Scientist: The target is a DUF4440 domain-containing protein from Hwanghaeella grinnelliae, and the binder is an 81-residue minibinder.

Target: MTEETALFANEAFYAAFREGDFPAMAALWASAANQCCIHPMWEPFFGREAVLESWREILQNAPPIECQAPYVIATPAMATVFCFEKIEETFLSATNVFILEDGRPRMVHHQAGATRGRPKAGLTRSRVIN

Starting binder: SEAEELARKIAENEAILKTLQEILAKLVARVAELQAAGVDVDPNSIDPQDPSGLTISDARVMIFFVKAPINFLRKAYERAQ

Predicted structure:
């Protein structure tokens, strides 16, 4: 998976999140592969049905979330995108994992949680592997 | 039972929510107290003497993420009755 493809998928994820767009969110998650979602302070949810039901709850009052300083780790079949998530004046750290499913990037993992890290505090630019 | 497990999880999340709401109320009251005393305070900074280590924004964001699972669990509880 190229860095450009991974960044495009990651932007689509945060657009769906920010807009509370459940159909777009459901289309981003893998149709067949094992998948996991861990929202801040939640227990982990496994499998497409549970993952999407968790997003149905989160998206009902979607916060104005912004992805900052994405960092891509990519292999031919898979990419991990780290980013900061800004909500109001709070930053979370997030790990988003995508695979290729029928030639398209599909999400298989999202995890976000508390951090003291900031994009400005030690991150001057994204790290690109290729 | 499934209903008993869901009720326990709801109670746990409600306790966390109450704690976060109390933290938020203390943070807001502290900012108001300082402003009333003429102190220039940034409500979005961490007070190093506050044991929570949270800003007002942090508490609000955490409250959002705790409320959503309560709603999810209540729907599941209703189905399990």
């Amino acid at each position: 998976m190229t860095e450009e493809t991974a960044l495009f998928a990651n932007e689509a994820f945060y657009a769906a999140f920010r807009e509370g767009d459940f159909p777009a969110m459901a289309a981003l998650w893998a149709s067949a592969a094992n998948q996991c979602c861990i929202h801040p302070m939640w227990e982990p949810f496994f499998g497409r049905e549970a993952v999407l039901e968790s997003w149905r709850e989160i998206l009902q009052n979607a916060p104005p979330i912004e992805c900052q300083a994405p960092y891509v780790i990519a292999t031919p079949a898979m990419a991990t995108v780290f980013c900061f998530e800004k909500i109001e004046e709070t930053f979370l750290s997030a790990t988003n994992v995508f695979i290729l499913e029928d030639g398209r990037p599909r999400m298989v993992h999202h995890q976000a949680g508390a951090t003291r890290g900031r994009p400005k505090a030690g991150l001057t630019r994204s790290r690109v592997i290729n | 039972s499934e209903a008993e497990e869901l009720a326990r999880k709801i109670a746990e999340n409600e306790a966390i929510l109450k704690t976060l709401q109390e933290i938020l109320a203390k943070l807001v009251a502290r900012v108001a107290e300082l402003q009333a005393a003429g102190v220039d305070v940034d409500p979005n900074s961490i007070d190093p003497q506050d044991p929570s280590g949270l800003t007002i924004s942090d508490a609000r964001v955490m409250i959002f993420f705790v409320k959503a699972p309560i709603n999810f669990l209540r729907k599941a509880y209703e189905r399990a009755q």

What is the site like?

Colleague: A target loop presents H39, P40, M41, W42, E43 and F45, and a helix adds E53, S54, E57 and I58. N61, P63, I87 through T90, and L92 complete a surface that mixes hydrophobic and acidic side chains. All structures and outcomes here are computed predictions, with nothing measured in a lab.

Scientist: What does the first round, F72M/K75E in the binder's second helix, do?

Colleague: It is expected to help and becomes the reference, the design to beat. M72 keeps the phenylalanine's contacts with target F45, E53 and E57 and adds W42. E75 trades a salt bridge to target E57 for a nearby like charge, normally unfavorable. The new packing may outweigh that, but the pair doesn't separate the effects.

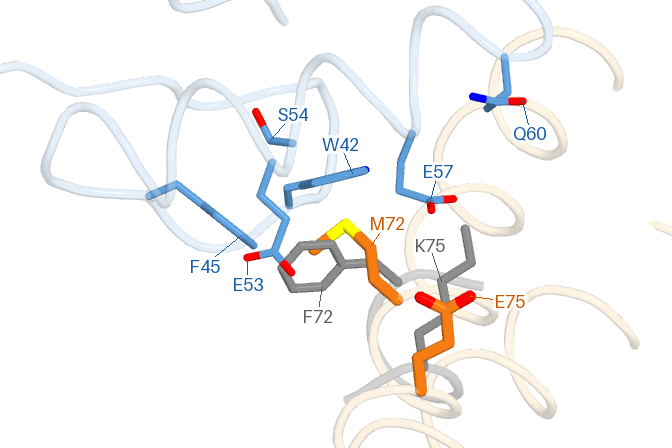
F72M/K75E near target W42, F45, E53 and E57, with old side chains gray, new ones orange and target residues blue. Here and below, any dashes link polar atoms that lie close in one sampled model; some don't hold up in repeat predictions, and the text doesn't count them.

Scientist: And D58S, earlier in that helix?

Colleague: It makes little difference, so the reference stays. Serine keeps the backbone hydrogen bond to target T90 but loses the side-chain one, which appears dispensable. Binder S57 also rearranges its hydrogen bonds, gaining one to target E88, perhaps in compensation.

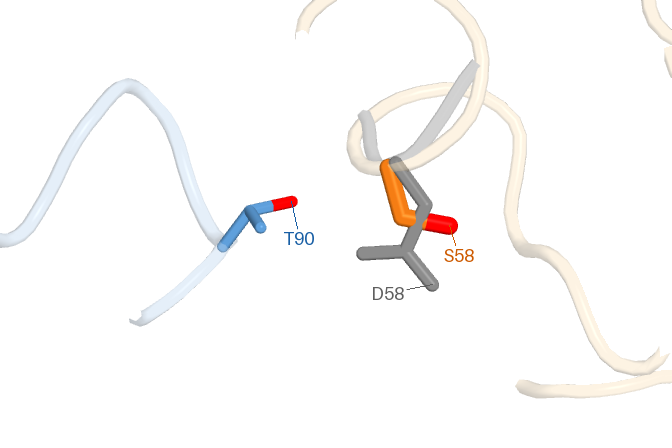
D58S beside target T90.

Scientist: What about K9Q/M72F?

Colleague: That is far inferior by the score and is dropped. In the first helix, K9 forms a salt bridge with target E43, whereas Q9 finds no lasting partner. F72 gives up the contact with target W42. Either loss, or both, could be responsible.

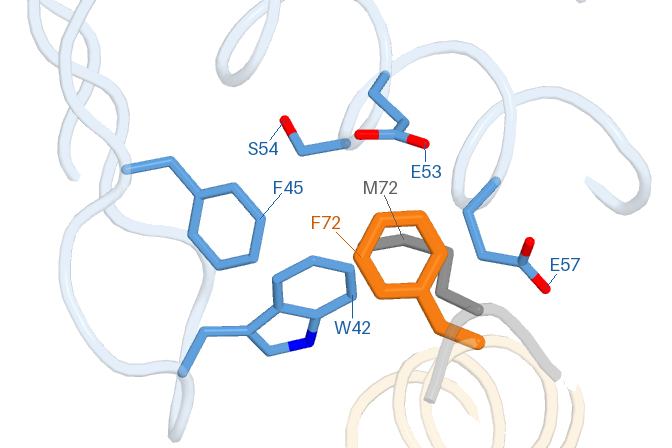
M72F near target W42, F45, E53 and E57.

Scientist: How does A68M fare?

Colleague: It is expected to hurt, so alanine stays. On the second helix, A68 only grazes target W42, E57 and I58, while methionine rests against them. Extra packing would usually be welcome, so the contacts don't explain the decline.

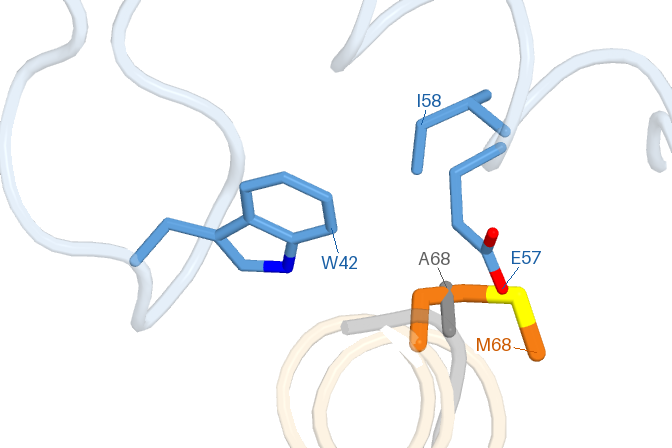
A68M beside target W42, E57 and I58.

Scientist: And next door, P69F?

Colleague: This one is superior by the score and becomes the reference. Proline touches only target W42, while phenylalanine also reaches E43 and F45, although binder M72 loses touch with target E57. The ring plausibly covers this aromatic loop better, and removing a proline may also steady the helix.

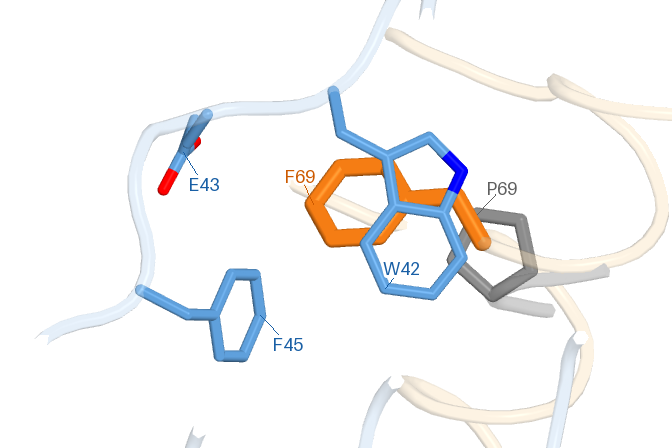
P69F against target W42, E43 and F45.

Scientist: With F69 in place, what does F64W/M72F do?

Colleague: The result is about level, and neither mutation is kept. W64, on the second helix, meets target I58, N61 and P63 just as phenylalanine does. F72 adds target E57 to methionine's partners, without evident benefit.

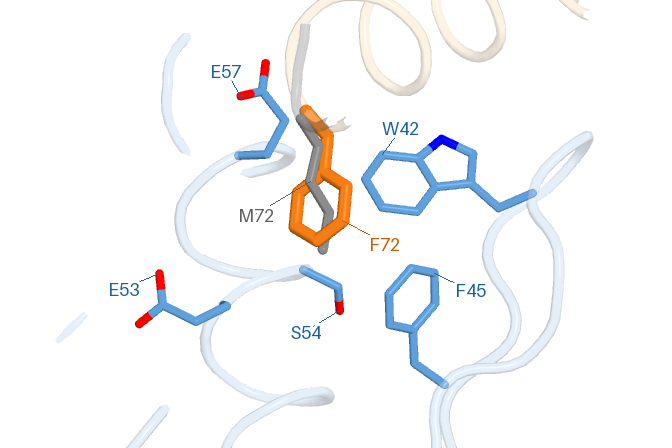
M72F among target W42, F45, E53, S54 and E57.

Scientist: What if the pair is F64W/A68K?

Colleague: It ties with the reference, which stands. W64 keeps target I58 and P63 but exchanges N61 for A62. Unlike alanine, K68 forms a salt bridge with target E57 and hydrogen bonds to the backbone of E57 and Q60. The cost of pulling lysine out of water may offset those bonds.

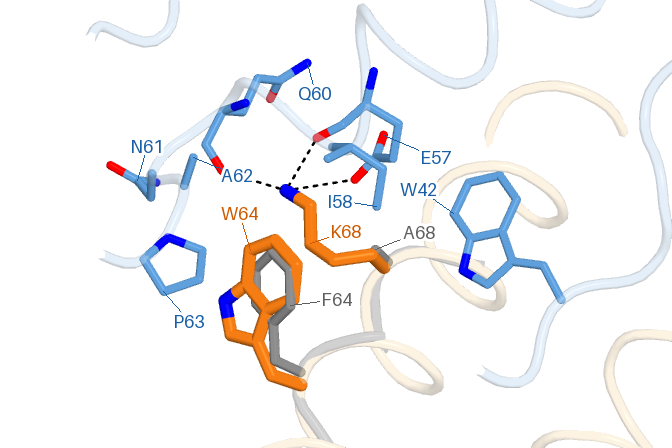
F64W/A68K near target E57, I58, Q60, N61, A62 and P63.

Scientist: And R60Q/A68I, both on the second helix?

Colleague: No real change is expected, so the pair is set aside. Q60 loses arginine's contact with target E88, while I68 presses against target W42, E57 and I58, which alanine hardly reaches. The effects could cancel, or both could be small.

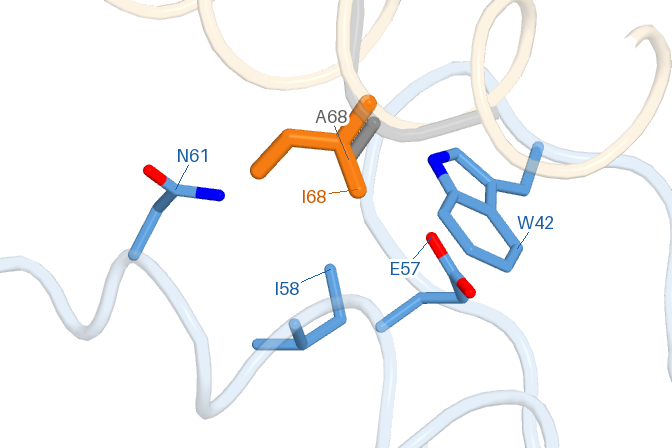
A68I beside target W42, E57, I58 and N61.

Scientist: What does A68K do alone?

Colleague: It is neither superior nor inferior by the score, and A68 remains. Lysine again bonds to target E57 and Q60 and lies against W42 and I58, while binder F64 loses target N61. Since lysine is tolerated, size alone seems unlikely to explain methionine's penalty.

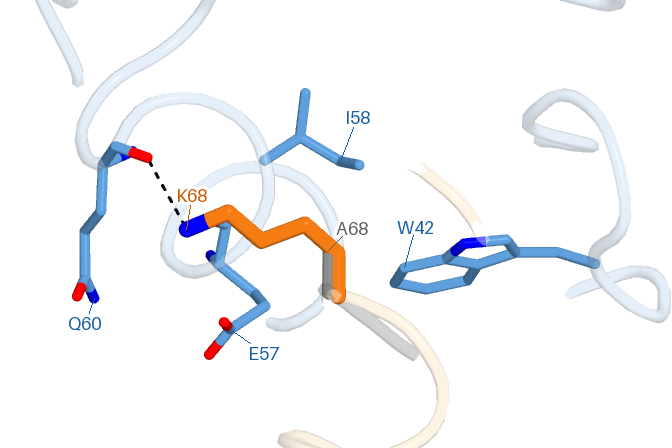
A68K near target W42, E57, I58 and Q60.

Scientist: How about F65Y/F69Y?

Colleague: The score hardly moves, so both phenylalanines stay. Y65, in the middle of the interface, retains target H39, P40 and I58 and the backbone hydrogen bond to W42, but loses I87. Y69 keeps its packing and adds a hydrogen bond to target E43. The rings seem to matter more than the hydroxyls.

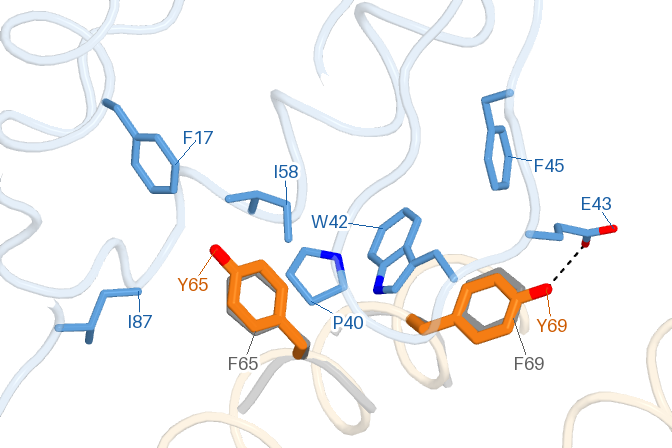
F65Y/F69Y among target P40, W42, E43, F45, I58 and I87.

Scientist: And M62L/F65Y?

Colleague: This round comes out even, leaving the reference unchanged. Leucine takes over methionine's contact from the second helix to target M41, suggesting that another hydrophobic side chain can serve there. Y65 again lets go of target I87.

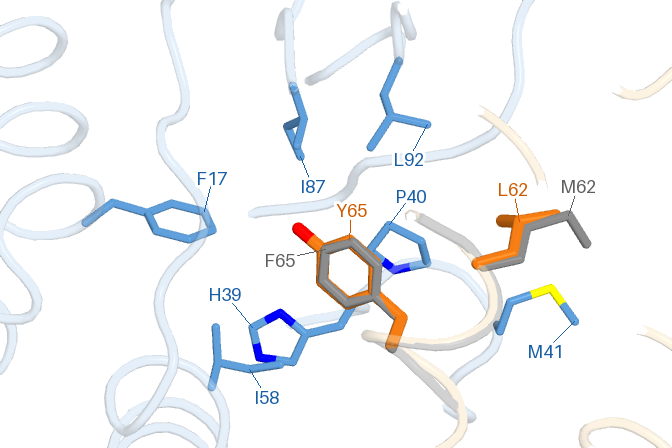
M62L/F65Y near target H39, P40, M41, I58 and I87.

Scientist: What about F64W by itself?

Colleague: It is expected neither to help nor to hurt, and isn't adopted. Tryptophan preserves the packing on target I58, N61 and P63 and donates a hydrogen bond to the N61 backbone, while binder R60 loses target E88. Either aromatic seems adequate.

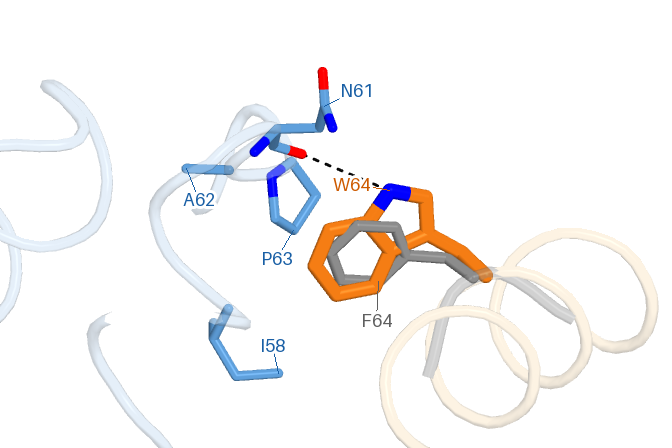
F64W beside target I58, N61, A62 and P63.

Scientist: And M72F alone?

Colleague: It scores about the same, so M72 stays. Both side chains touch target W42, F45, E53 and S54, and phenylalanine adds E57. With proline at binder position 69, F72 misses target W42, so any preference for methionine may depend on that neighbor. The tie also points toward K9Q as the cause of the earlier large drop, though the changed background leaves doubt.

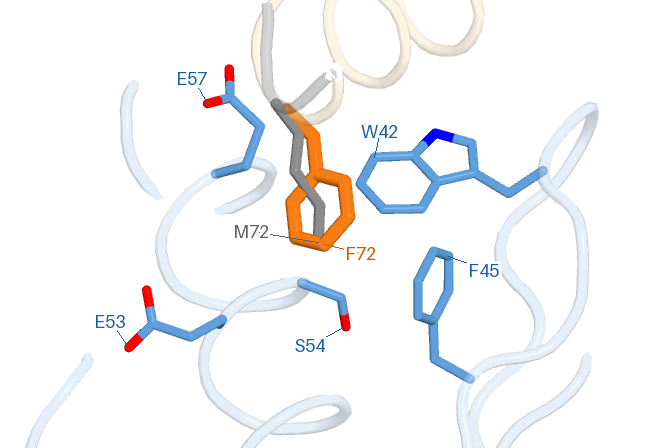
M72F against target W42, F45, E53, S54 and E57.

Scientist: What happens with just F65Y?

Colleague: The prediction is essentially unchanged, and F65 is retained. Tyrosine loses target I87 but holds H39, P40, I58 and the backbone bond to W42, which apparently suffices.

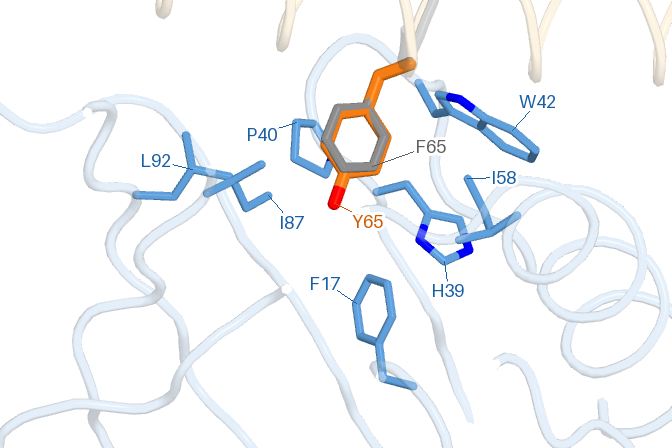
F65Y among target H39, P40, W42, I58 and I87.

Scientist: How does I16E/N44E compare?

Colleague: It matches the reference and isn't carried forward. Position 16, in the first helix, only brushes target M41 with either residue. In a binder loop, E44 touches target E89 as asparagine does. These positions may be exposed enough to tolerate added negative charge.

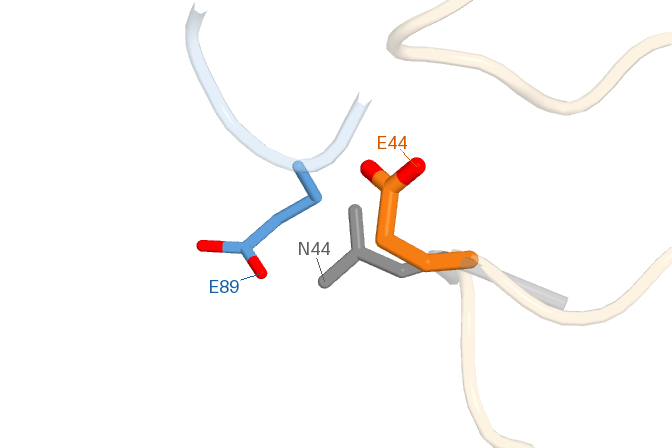
N44E beside target E89.

Scientist: What about the reversal E75K?

Colleague: Neither version is clearly superior by the score, so E75 remains. Lysine restores the salt bridge to target E57 and removes the like-charge pairing. Water may screen this spot, making charge unimportant, which also argues against K75E driving the first round's gain.

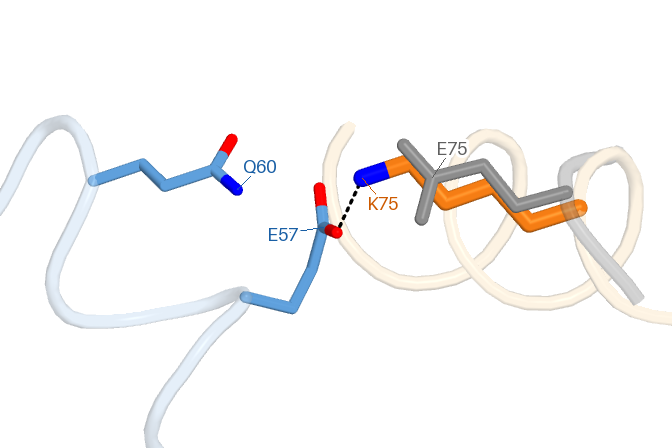
E75K near target E57 and Q60.

Scientist: And I16V/F65Y?

Colleague: No gain or loss is expected, and the reference holds. V16, like isoleucine, scarcely reaches target M41, and Y65 once more keeps its partners except target I87.

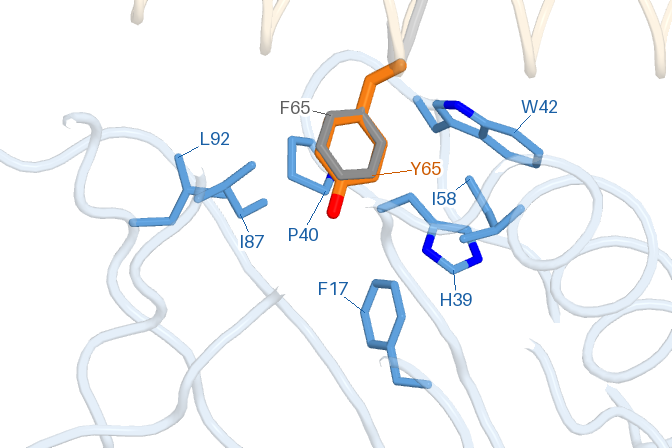
F65Y near target H39, P40, W42, I58 and I87.

Scientist: Which design is best overall?

Colleague: The one carrying P69F/F72M/K75E. It is far superior to the start by the score, and its interface is predicted with confidence.

Final binder: SEAEELARKIAENEAILKTLQEILAKLVARVAELQAAGVDVDPNSIDPQDPSGLTISDARVMIFFVKAFINMLREAYERAQ

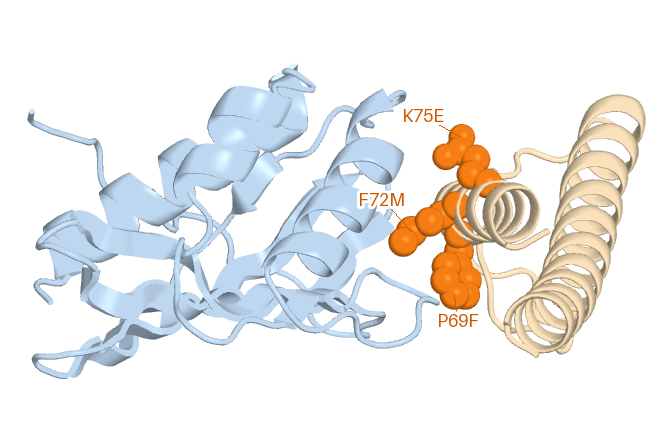
The whole final complex, with the target pale blue, the binder pale orange and side chains that differ from the start as orange spheres.

Scientist: So what does this target want from a binder?

Colleague: The predictions favor a helix with a hydrophobic, largely aromatic face. The clearest preference is for a ring in place of proline at binder position 69, over target W42, E43 and F45. Position 65 accepts phenylalanine or tyrosine against target P40 and I58, and position 64 phenylalanine or tryptophan against target I58 and P63. Methionine or leucine serves at 62, and methionine or phenylalanine at 72 once F69 is present.

They also appear to favor keeping binder K9 paired with target E43, although it is never mutated alone. Binder S57 and D58 hydrogen-bond to target T90, while binder V61 and V66 cover target I87 and M41 respectively. Of those binder positions, only 58 is varied, and it tolerates serine.

The changes to avoid are methionine at 68, where alanine is enough, and the K9Q/M72F combination. Salt bridges to target E57 from binder positions 68 or 75 bring no predicted gain, so an acidic target residue doesn't automatically call for a positive partner.